How does an antibody grip a surface crowded with negative charge? This site on an archaeal glutaredoxin spreads aspartates and glutamates across strands and loops, beside a patch of nonpolar side chains. Covering a carboxylate strips away its water, a cost that a binder must somehow repay.

Target sequence: MYNPVTAHDTAMAEIDLYDRPDCPYSKRVRRVLDVLSVDYEETIVPSDKDDRDELESLTGQRGVPVIIDDNHPNGLSGSGDIADYIKTNYE

Starting antibody Fv: VH: QVHLEESGGGLVKPGGSLRLSCVASGFTFSSSRMSWIRQAPGKGLEWLSYIRTSGTPTSNADSMKGRFTISRDNARSSLYLQVHSLRVEDTAVYYCARYRSYKGKPTNSLEHWGQGTLVTVSS VL: QSALTQPPSASGTPGQRVTISCSGSSSKFFLQPVHWYQQLPGTAPKLLIYSNDERPSGVPDRFSGSRSGTSASLAISGLRSEDEADYYCAAKNFPSGTGVFGTGTKVTVL

Backbone model:
Amino acid sequence: MYNPVTAHDTAMAEIDLYDRPDCPYSKRVRRVLDVLSVDYEETIVPSDKDDRDELESLTGQRGVPVIIDDNHPNGLSGSGDIADYIKTNYE
Amino acid sequence: QVHLEESGGGLVKPGGSLRLSCVASGFTFSSSRMSWIRQAPGKGLEWLSYIRTSGTPTSNADSMKGRFTISRDNARSSLYLQVHSLRVEDTAVYYCARYRSYKGKPTNSLEHWGQGTLVTVSS
Amino acid sequence: QSALTQPPSASGTPGQRVTISCSGSSSKFFLQPVHWYQQLPGTAPKLLIYSNDERPSGVPDRFSGSRSGTSASLAISGLRSEDEADYYCAAKNFPSGTGVFGTGTKVTVL
């Protein structure tokens, strides 16, 4: 489906995903992105949350998954909220 | 045929400014992420900046903060790097590069490169 | 800072196998996939290997990449005189879309 703001959304269809391969919540988000063929750049964070200073500086929190796009420059957290957001705003 | 052509280099005094340009052809420029990379004479490669297809740059280029500004004009298939307050250490060949398009999972790899433009900062 | 270390040089005779290591000072550098670039004398770099071990179209299968834990390796089998070049590993900086290049390895064909 093409959203009426598709020109802006398609031009902004670049998602930065911060995740872990061993995180089931992250896997849910990756599956949604893959099924909908949404381009994303994955950055894998350290397994220990105490080592995630850069993620905290960027998003204000240390959990994954988190996405950043032009609509969420400081991040959108929570795999359910992320999945719903992607399904609504991307194809 | 993918082609990237940098221009705008030259000889500049310390404290000066330059605007580097990269004109793209042979692909859909507006759908490609782009970067600038530089290489000082006899030295290795340094990744400078990244810009999304929308024109939103990354905010993480701390060593370049306040001196270099990346931008793009998708209608003209052009990428720019505005460089200010130039220092002798900024002497380098400056390359523009196109990220590899990989469906669903970009890998931050640079598939196509221009031939570079030389910036020489000298009094 | 450049934290991806490569040997400054490697050499071989035609037909030999040459390997180039890429080591990070911490395991952080190898959370992300590793890429390799070839820079022939006087030319721009060229993507040689991406995502640890994938070859772009046009790169011969005598070039191969691998990764194990905190180390990555590029292998050139059947070394040829045209392989004389500088080789760079690269990995993404956390958390940006940019990356860091390794220190570079000059390969000489004897």

Every structure and binding outcome here is computed, not measured. Numbering runs sequentially along each chain. Binder residues are marked heavy or light, and all others belong to the target. Each design makes its swaps in the parent, the best design so far.

If heavy Ser54Gln were made, would predicted binding suffer?

Prediction: No, it would hold about steady. Heavy Ser54 in CDR-H2 hydrogen-bonds to target Asp70, whereas the longer glutamine rests against that residue. Heavy Arg33 also gains a salt bridge to target Asp16. The exchange appears even, and the parent stays.

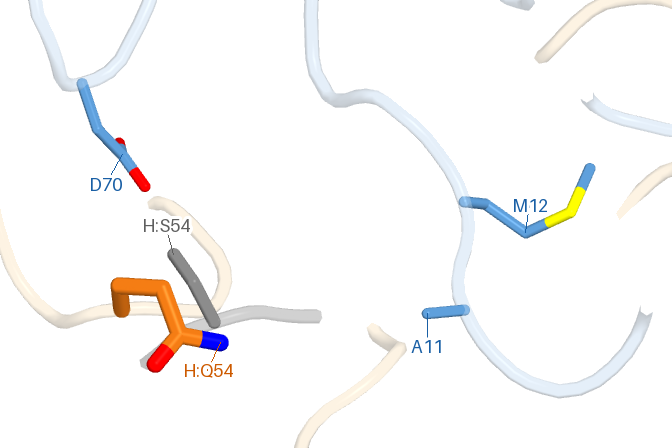
Heavy Ser54Gln, with the old side chain gray, the new one orange, and target Ala11, Met12 and Asp70 blue. These views use one predicted model apiece and draw its polar contacts as dashes; the text follows the consensus of the predictions, so the two can differ.

Which better describes heavy Arg52Leu: a stronger predicted binder than the parent, or a weaker one?

Prediction: A far weaker one. Heavy Arg52 in CDR-H2 lies against target Glu14 and forms a salt bridge with Asp16. The variant cannot be placed reliably on the target, plausibly because leucine offers those carboxylates neither charge nor hydrogen bonds.

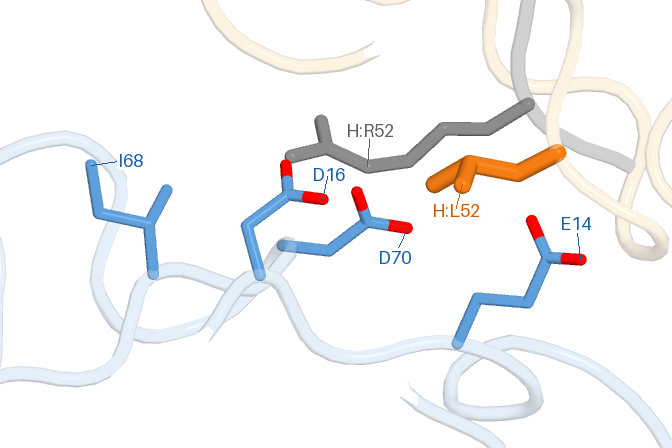
Heavy Arg52Leu beside target Glu14, Asp16, Ile68 and Asp70.

What would you expect heavy Arg33Tyr + light Lys92Asn to do to binding strength, if anything?

Prediction: Probably weaken it. Heavy Arg33 in CDR-H1 pairs with target Glu14 and Glu41, while light Lys92 in CDR-L3 pairs with Glu41 and hydrogen-bonds to Thr43. No dependable pose emerges after the swaps. Losing positive charge around Glu41 is a likely cause, though neither swap can be blamed alone.

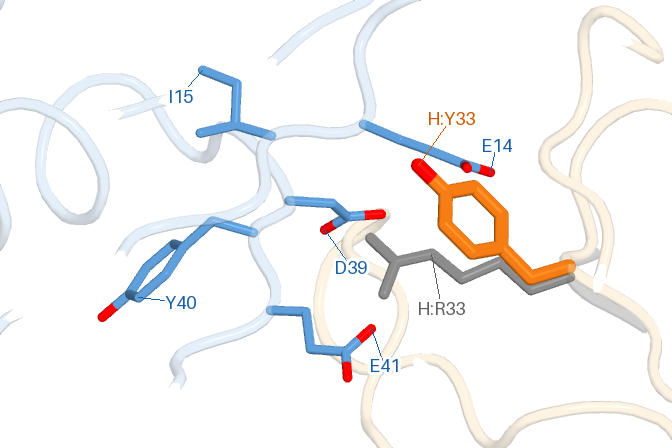
Heavy Arg33Tyr, laid onto the parent's pose, near target Glu14, Asp39 and Glu41.

Is the interaction likely to be reinforced by light Lys92Tyr?

Prediction: No, likely undermined severely. The modelled complex becomes uncertain. Tyrosine cannot replace the lysine's salt bridge to target Glu41, and its ring may fit poorly beside Thr43.

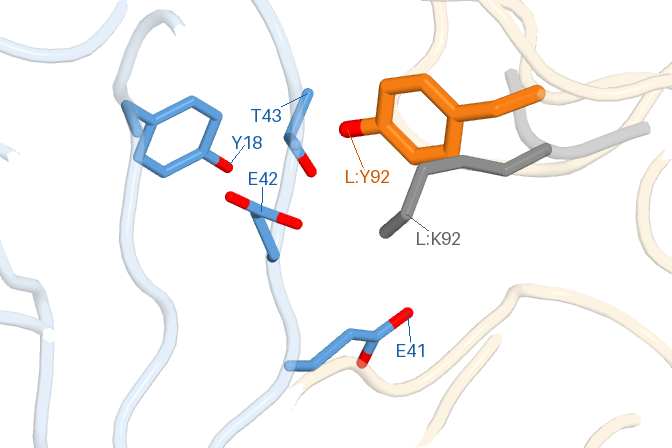
Light Lys92Tyr with target Tyr18, Glu41, Glu42 and Thr43.

Would predicted binding suffer with heavy Arg52Ser?

Prediction: Yes, greatly, and no trustworthy pose is found. A small polar residue fares as poorly as leucine, suggesting that the arginine's reach and charge toward target Asp16 matter more than polarity alone.

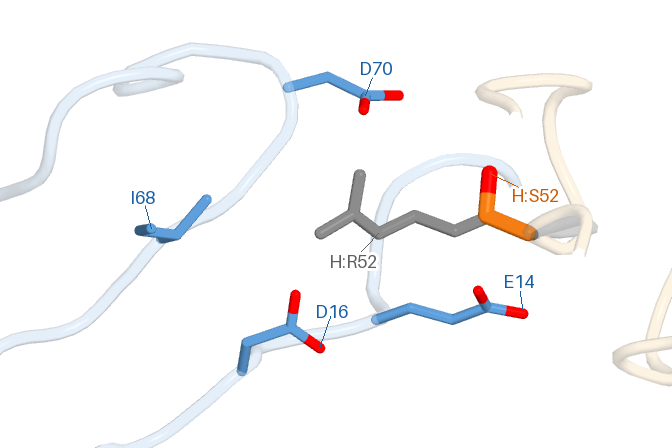
Heavy Arg52Ser, laid onto the parent's pose, near target Glu14, Asp16 and Asp70.

Is heavy Thr53Leu expected to bind more strongly than the parent, or more weakly?

Prediction: Neither; it binds about equivalently. This CDR-H2 position loses its side-chain hydrogen bond to target Glu14 but keeps the backbone bond and the packing. Leucine also reaches Met12, and heavy Tyr50 gains a hydrogen bond to Glu14. Gains and losses seem to cancel, so the parent stays.

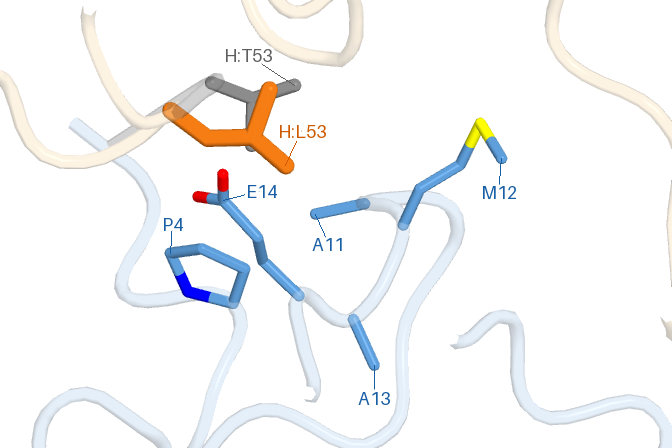
Heavy Thr53Leu beside target Met12, Ala13 and Glu14.

What would you expect from heavy Pro106Thr + light Leu31Ser?

Prediction: Probably no real change in binding. Unlike proline, threonine has a backbone NH, and this CDR-H3 position now bonds backbone to backbone with target Tyr40. In CDR-L1, light Ser31 trades the leucine's packing against Ile44 and Pro46 for a hydrogen bond to the Ile44 backbone. The pose shifts too, blurring each swap's share. Neither is kept.

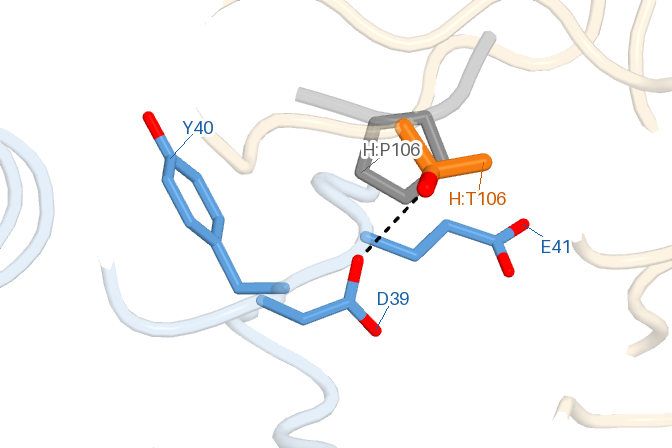
Heavy Pro106Thr with target Asp39, Tyr40 and Glu41.

Is light Ser96Gly likely to reinforce the interaction?

Prediction: No, it likely leaves it as is. The CDR-L3 serine only grazes target Glu41, and glycine only grazes Tyr18, so little seems at stake. New contacts from heavy Arg33 to target Asp16 and from heavy Arg52 to Asp69 bring no clear benefit.

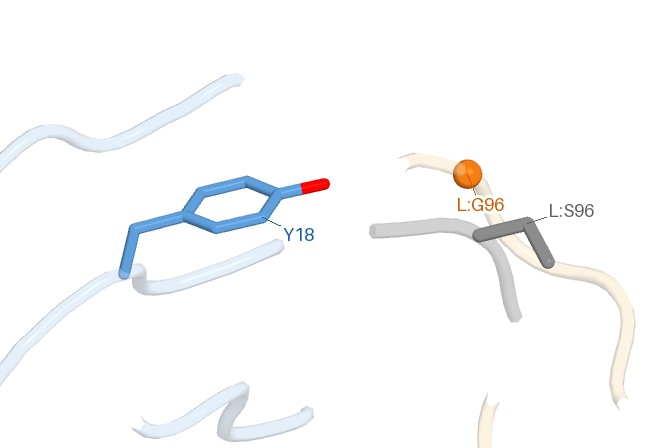
Light Ser96Gly near target Tyr18.

If heavy Arg33Gln + light Gln32Arg were made, would predicted binding suffer?

Prediction: Yes, badly. Glutamine cannot keep the salt bridges of heavy Arg33 to target Glu14 and Glu41. Light Gln32, which lies along Thr43 and Ile44 and bonds to the Ile44 backbone, is replaced as well, and the pose becomes unreliable. Net charge is unchanged, hinting that placement matters, but the swaps' effects cannot be separated.

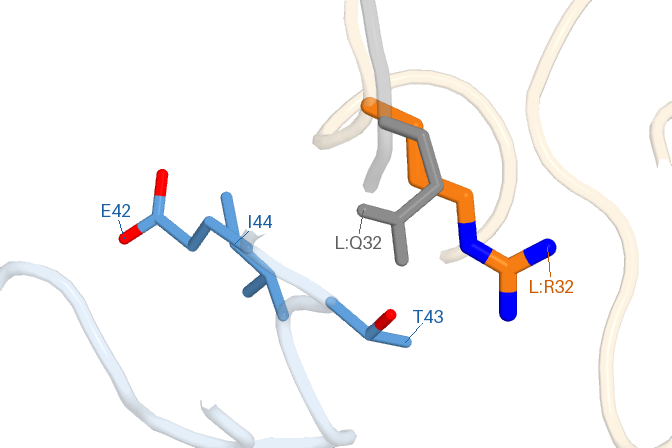
Light Gln32Arg, laid onto the parent's pose, near target Glu42, Thr43 and Ile44.

Is heavy Tyr102Ser a stronger or a weaker predicted binder than the parent?

Prediction: Neither; it is about equivalent. Ring or no ring, this CDR-H3 position merely brushes target Asp39, which suggests a peripheral role. Heavy Pro106 loses its contact with Glu41 at no evident cost.

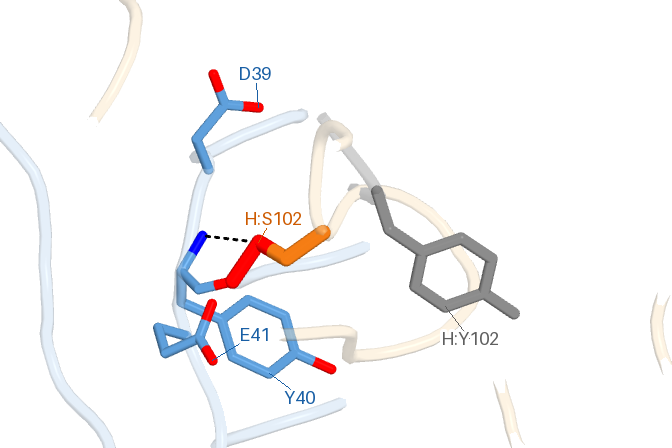
Heavy Tyr102Ser, with the parent laid onto the new pose, near target Asp39, Tyr40 and Glu41.

What would you expect light Leu31Met to do to binding?

Prediction: Probably weaken it. Light Leu31 sits against nonpolar target Ile44 and Pro46, and the methionine variant has no well-defined pose. The contacts do not explain this, since methionine is also nonpolar and serine is tolerated here alongside heavy Pro106Thr.

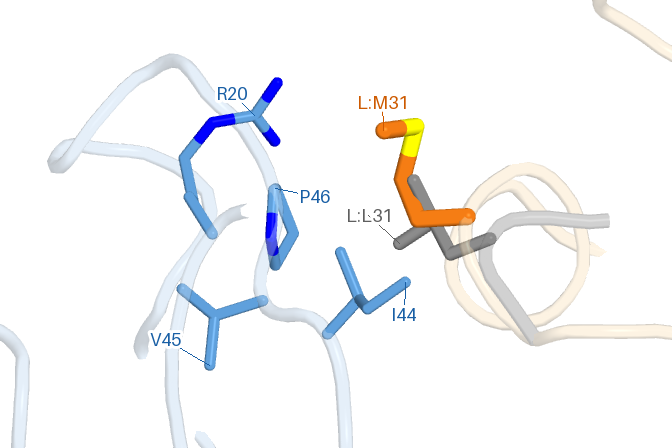
Light Leu31Met beside target Ile44, Val45 and Pro46.

Is the interaction likely to be reinforced by heavy Thr53Leu + heavy Pro106Trp?

Prediction: Yes, likely reinforced greatly, and this design becomes the parent. Heavy Trp106 spreads over target Asp39 as well as Tyr40 and Glu41, and its backbone bonds to that of Tyr40. Heavy Leu53 touches Met12 and keeps the backbone bond to Glu14. Elsewhere, heavy Arg33 pairs with Asp16, light Phe94 reaches Leu58, and the light Gly97 backbone bonds to Glu41. Because heavy Thr53Leu alone changes little, the broad tryptophan ring may be the main contributor, but it is not tested alone and the swaps may cooperate.

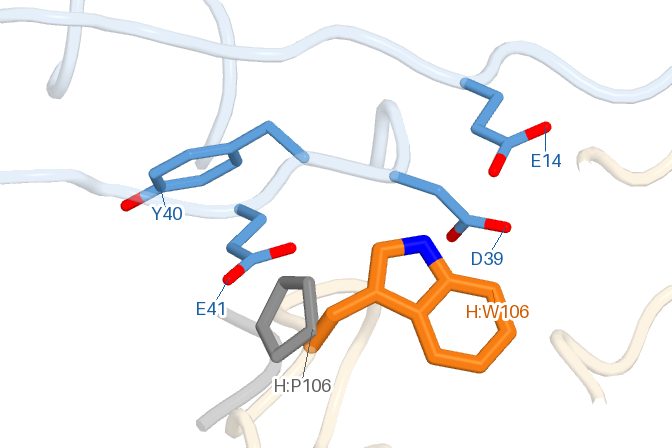
Heavy Pro106Trp with target Glu14, Asp39, Tyr40 and Glu41.

Would predicted binding suffer with heavy Tyr99Arg?

Prediction: No, it would actually improve, making this design the parent. Heavy Tyr99 in CDR-H3 has no consistent target contact, whereas arginine forms a salt bridge with Glu41. Adding charge beside this acid apparently outweighs the contacts lost between light Ser96 and target Asp16, and between light Phe94 and Leu58. Light Pro95 also settles against target Glu54.

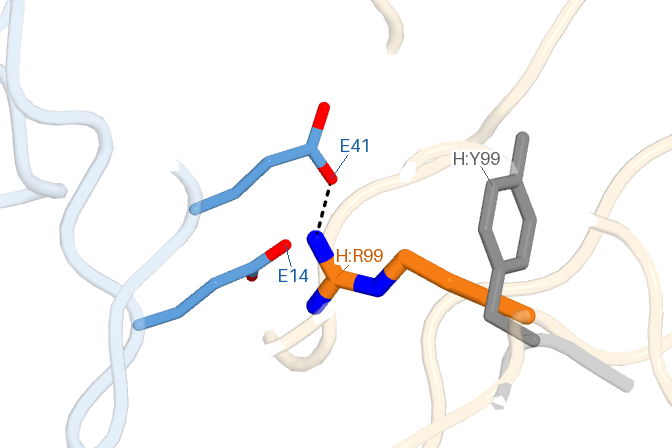
Heavy Tyr99Arg near target Glu14 and Glu41.

Which describes heavy Gly104Leu: a stronger predicted binder, or a weaker one?

Prediction: Neither; it roughly matches the parent, which stays. The CDR-H3 glycine skims target Val38, Asp39 and Tyr40, while leucine leans on Ser37. The light Pro95 backbone gains a bond to Tyr18, but heavy Trp106 loses its packing against Glu14 and light Gln32 against Ile44, perhaps evening things out.

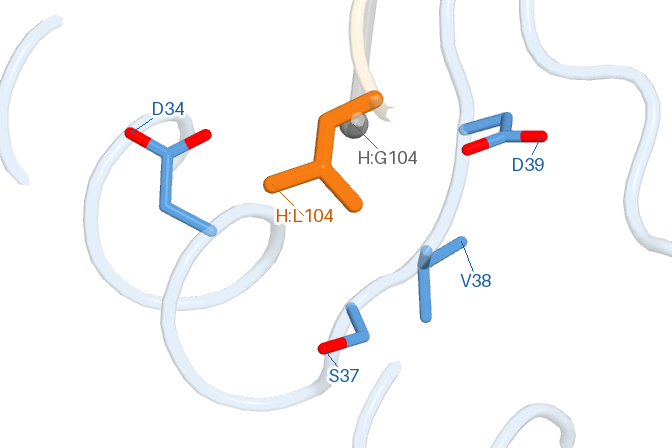
Heavy Gly104Leu beside target Asp34, Ser37, Val38 and Asp39.

What would you expect heavy Arg52Trp + heavy Asn108Tyr to do to binding?

Prediction: Probably weaken it sharply. In this parent, heavy Arg52 forms salt bridges with target Glu14, Asp16 and Asp70, whereas tryptophan hardly meets Glu14 and Asp16. Heavy position 108 only grazes Glu41 before and after, and heavy Lys105 loses its hold on Tyr40 and Glu42. The earlier swaps at heavy position 52 make the missing arginine the likelier cause.

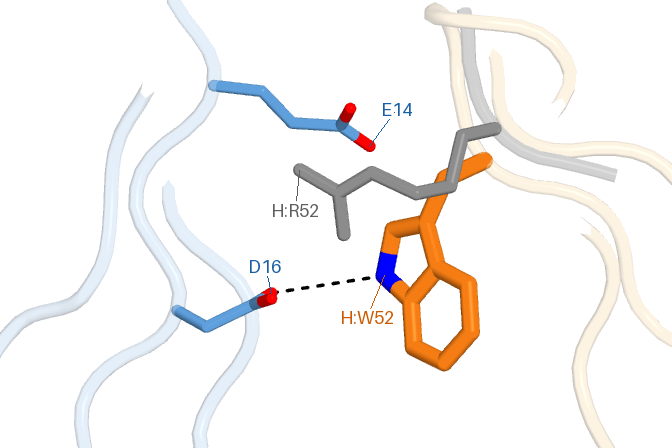
Heavy Arg52Trp, with the parent laid onto the new pose, near target Glu14 and Asp16.

Is heavy Trp106Arg + light Gly97Leu likely to reinforce the interaction?

Prediction: No, it is likely left as is, and the parent stays. Heavy Arg106 gives up much of the ring's packing but keeps the backbone bond to target Tyr40 and forms a salt bridge with Asp39. Light Leu97 reaches Asp16, where glycine makes no lasting contact. These gains may offset the losses, which include packing against target Thr43.

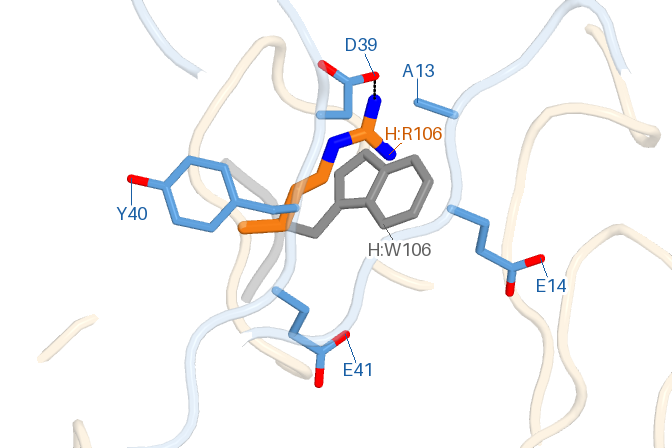
Heavy Trp106Arg with target Glu14, Asp39, Tyr40 and Glu41.

The best design overall carries heavy Thr53Leu + heavy Tyr99Arg + heavy Pro106Trp. It is predicted to bind far better than the start, with moderate confidence in the modelled interface.

Final sequence: VH: QVHLEESGGGLVKPGGSLRLSCVASGFTFSSSRMSWIRQAPGKGLEWLSYIRLSGTPTSNADSMKGRFTISRDNARSSLYLQVHSLRVEDTAVYYCARRRSYKGKWTNSLEHWGQGTLVTVSS VL: QSALTQPPSASGTPGQRVTISCSGSSSKFFLQPVHWYQQLPGTAPKLLIYSNDERPSGVPDRFSGSRSGTSASLAISGLRSEDEADYYCAAKNFPSGTGVFGTGTKVTVL

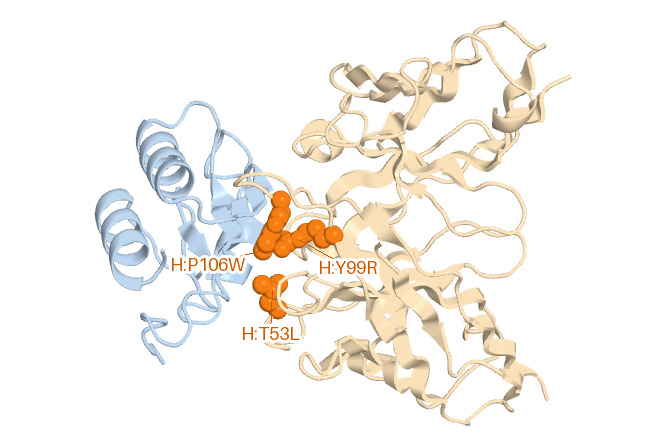
The final complex, with the target pale blue, the binder pale orange and side chains that differ from the start as orange spheres.

Against this target, the predictions favor long, positive side chains aimed at particular acids: heavy Arg52 at Glu14, Asp16 and Asp70, heavy Arg33 at Glu14, Asp16 and Glu41, and heavy Arg99 and light Lys92 at Glu41. At heavy position 106 they favor a large residue that reaches target Asp39 while bonding to the Tyr40 backbone. Tryptophan does this in company with heavy Leu53, and arginine does comparably when light Leu97 is added.

On the less polar patch, the favored design keeps light Leu31 against target Pro46, light Gln32 bonded to the Ile44 backbone, and light Phe94, never varied, among Tyr18, Val45 and Leu55. The swaps tried at heavy positions 54, 102 and 104 and light position 96 make little difference. The predictions argue against methionine at light position 31 and, above all, against putting neutral residues in place of heavy Arg52, light Lys92 and probably heavy Arg33.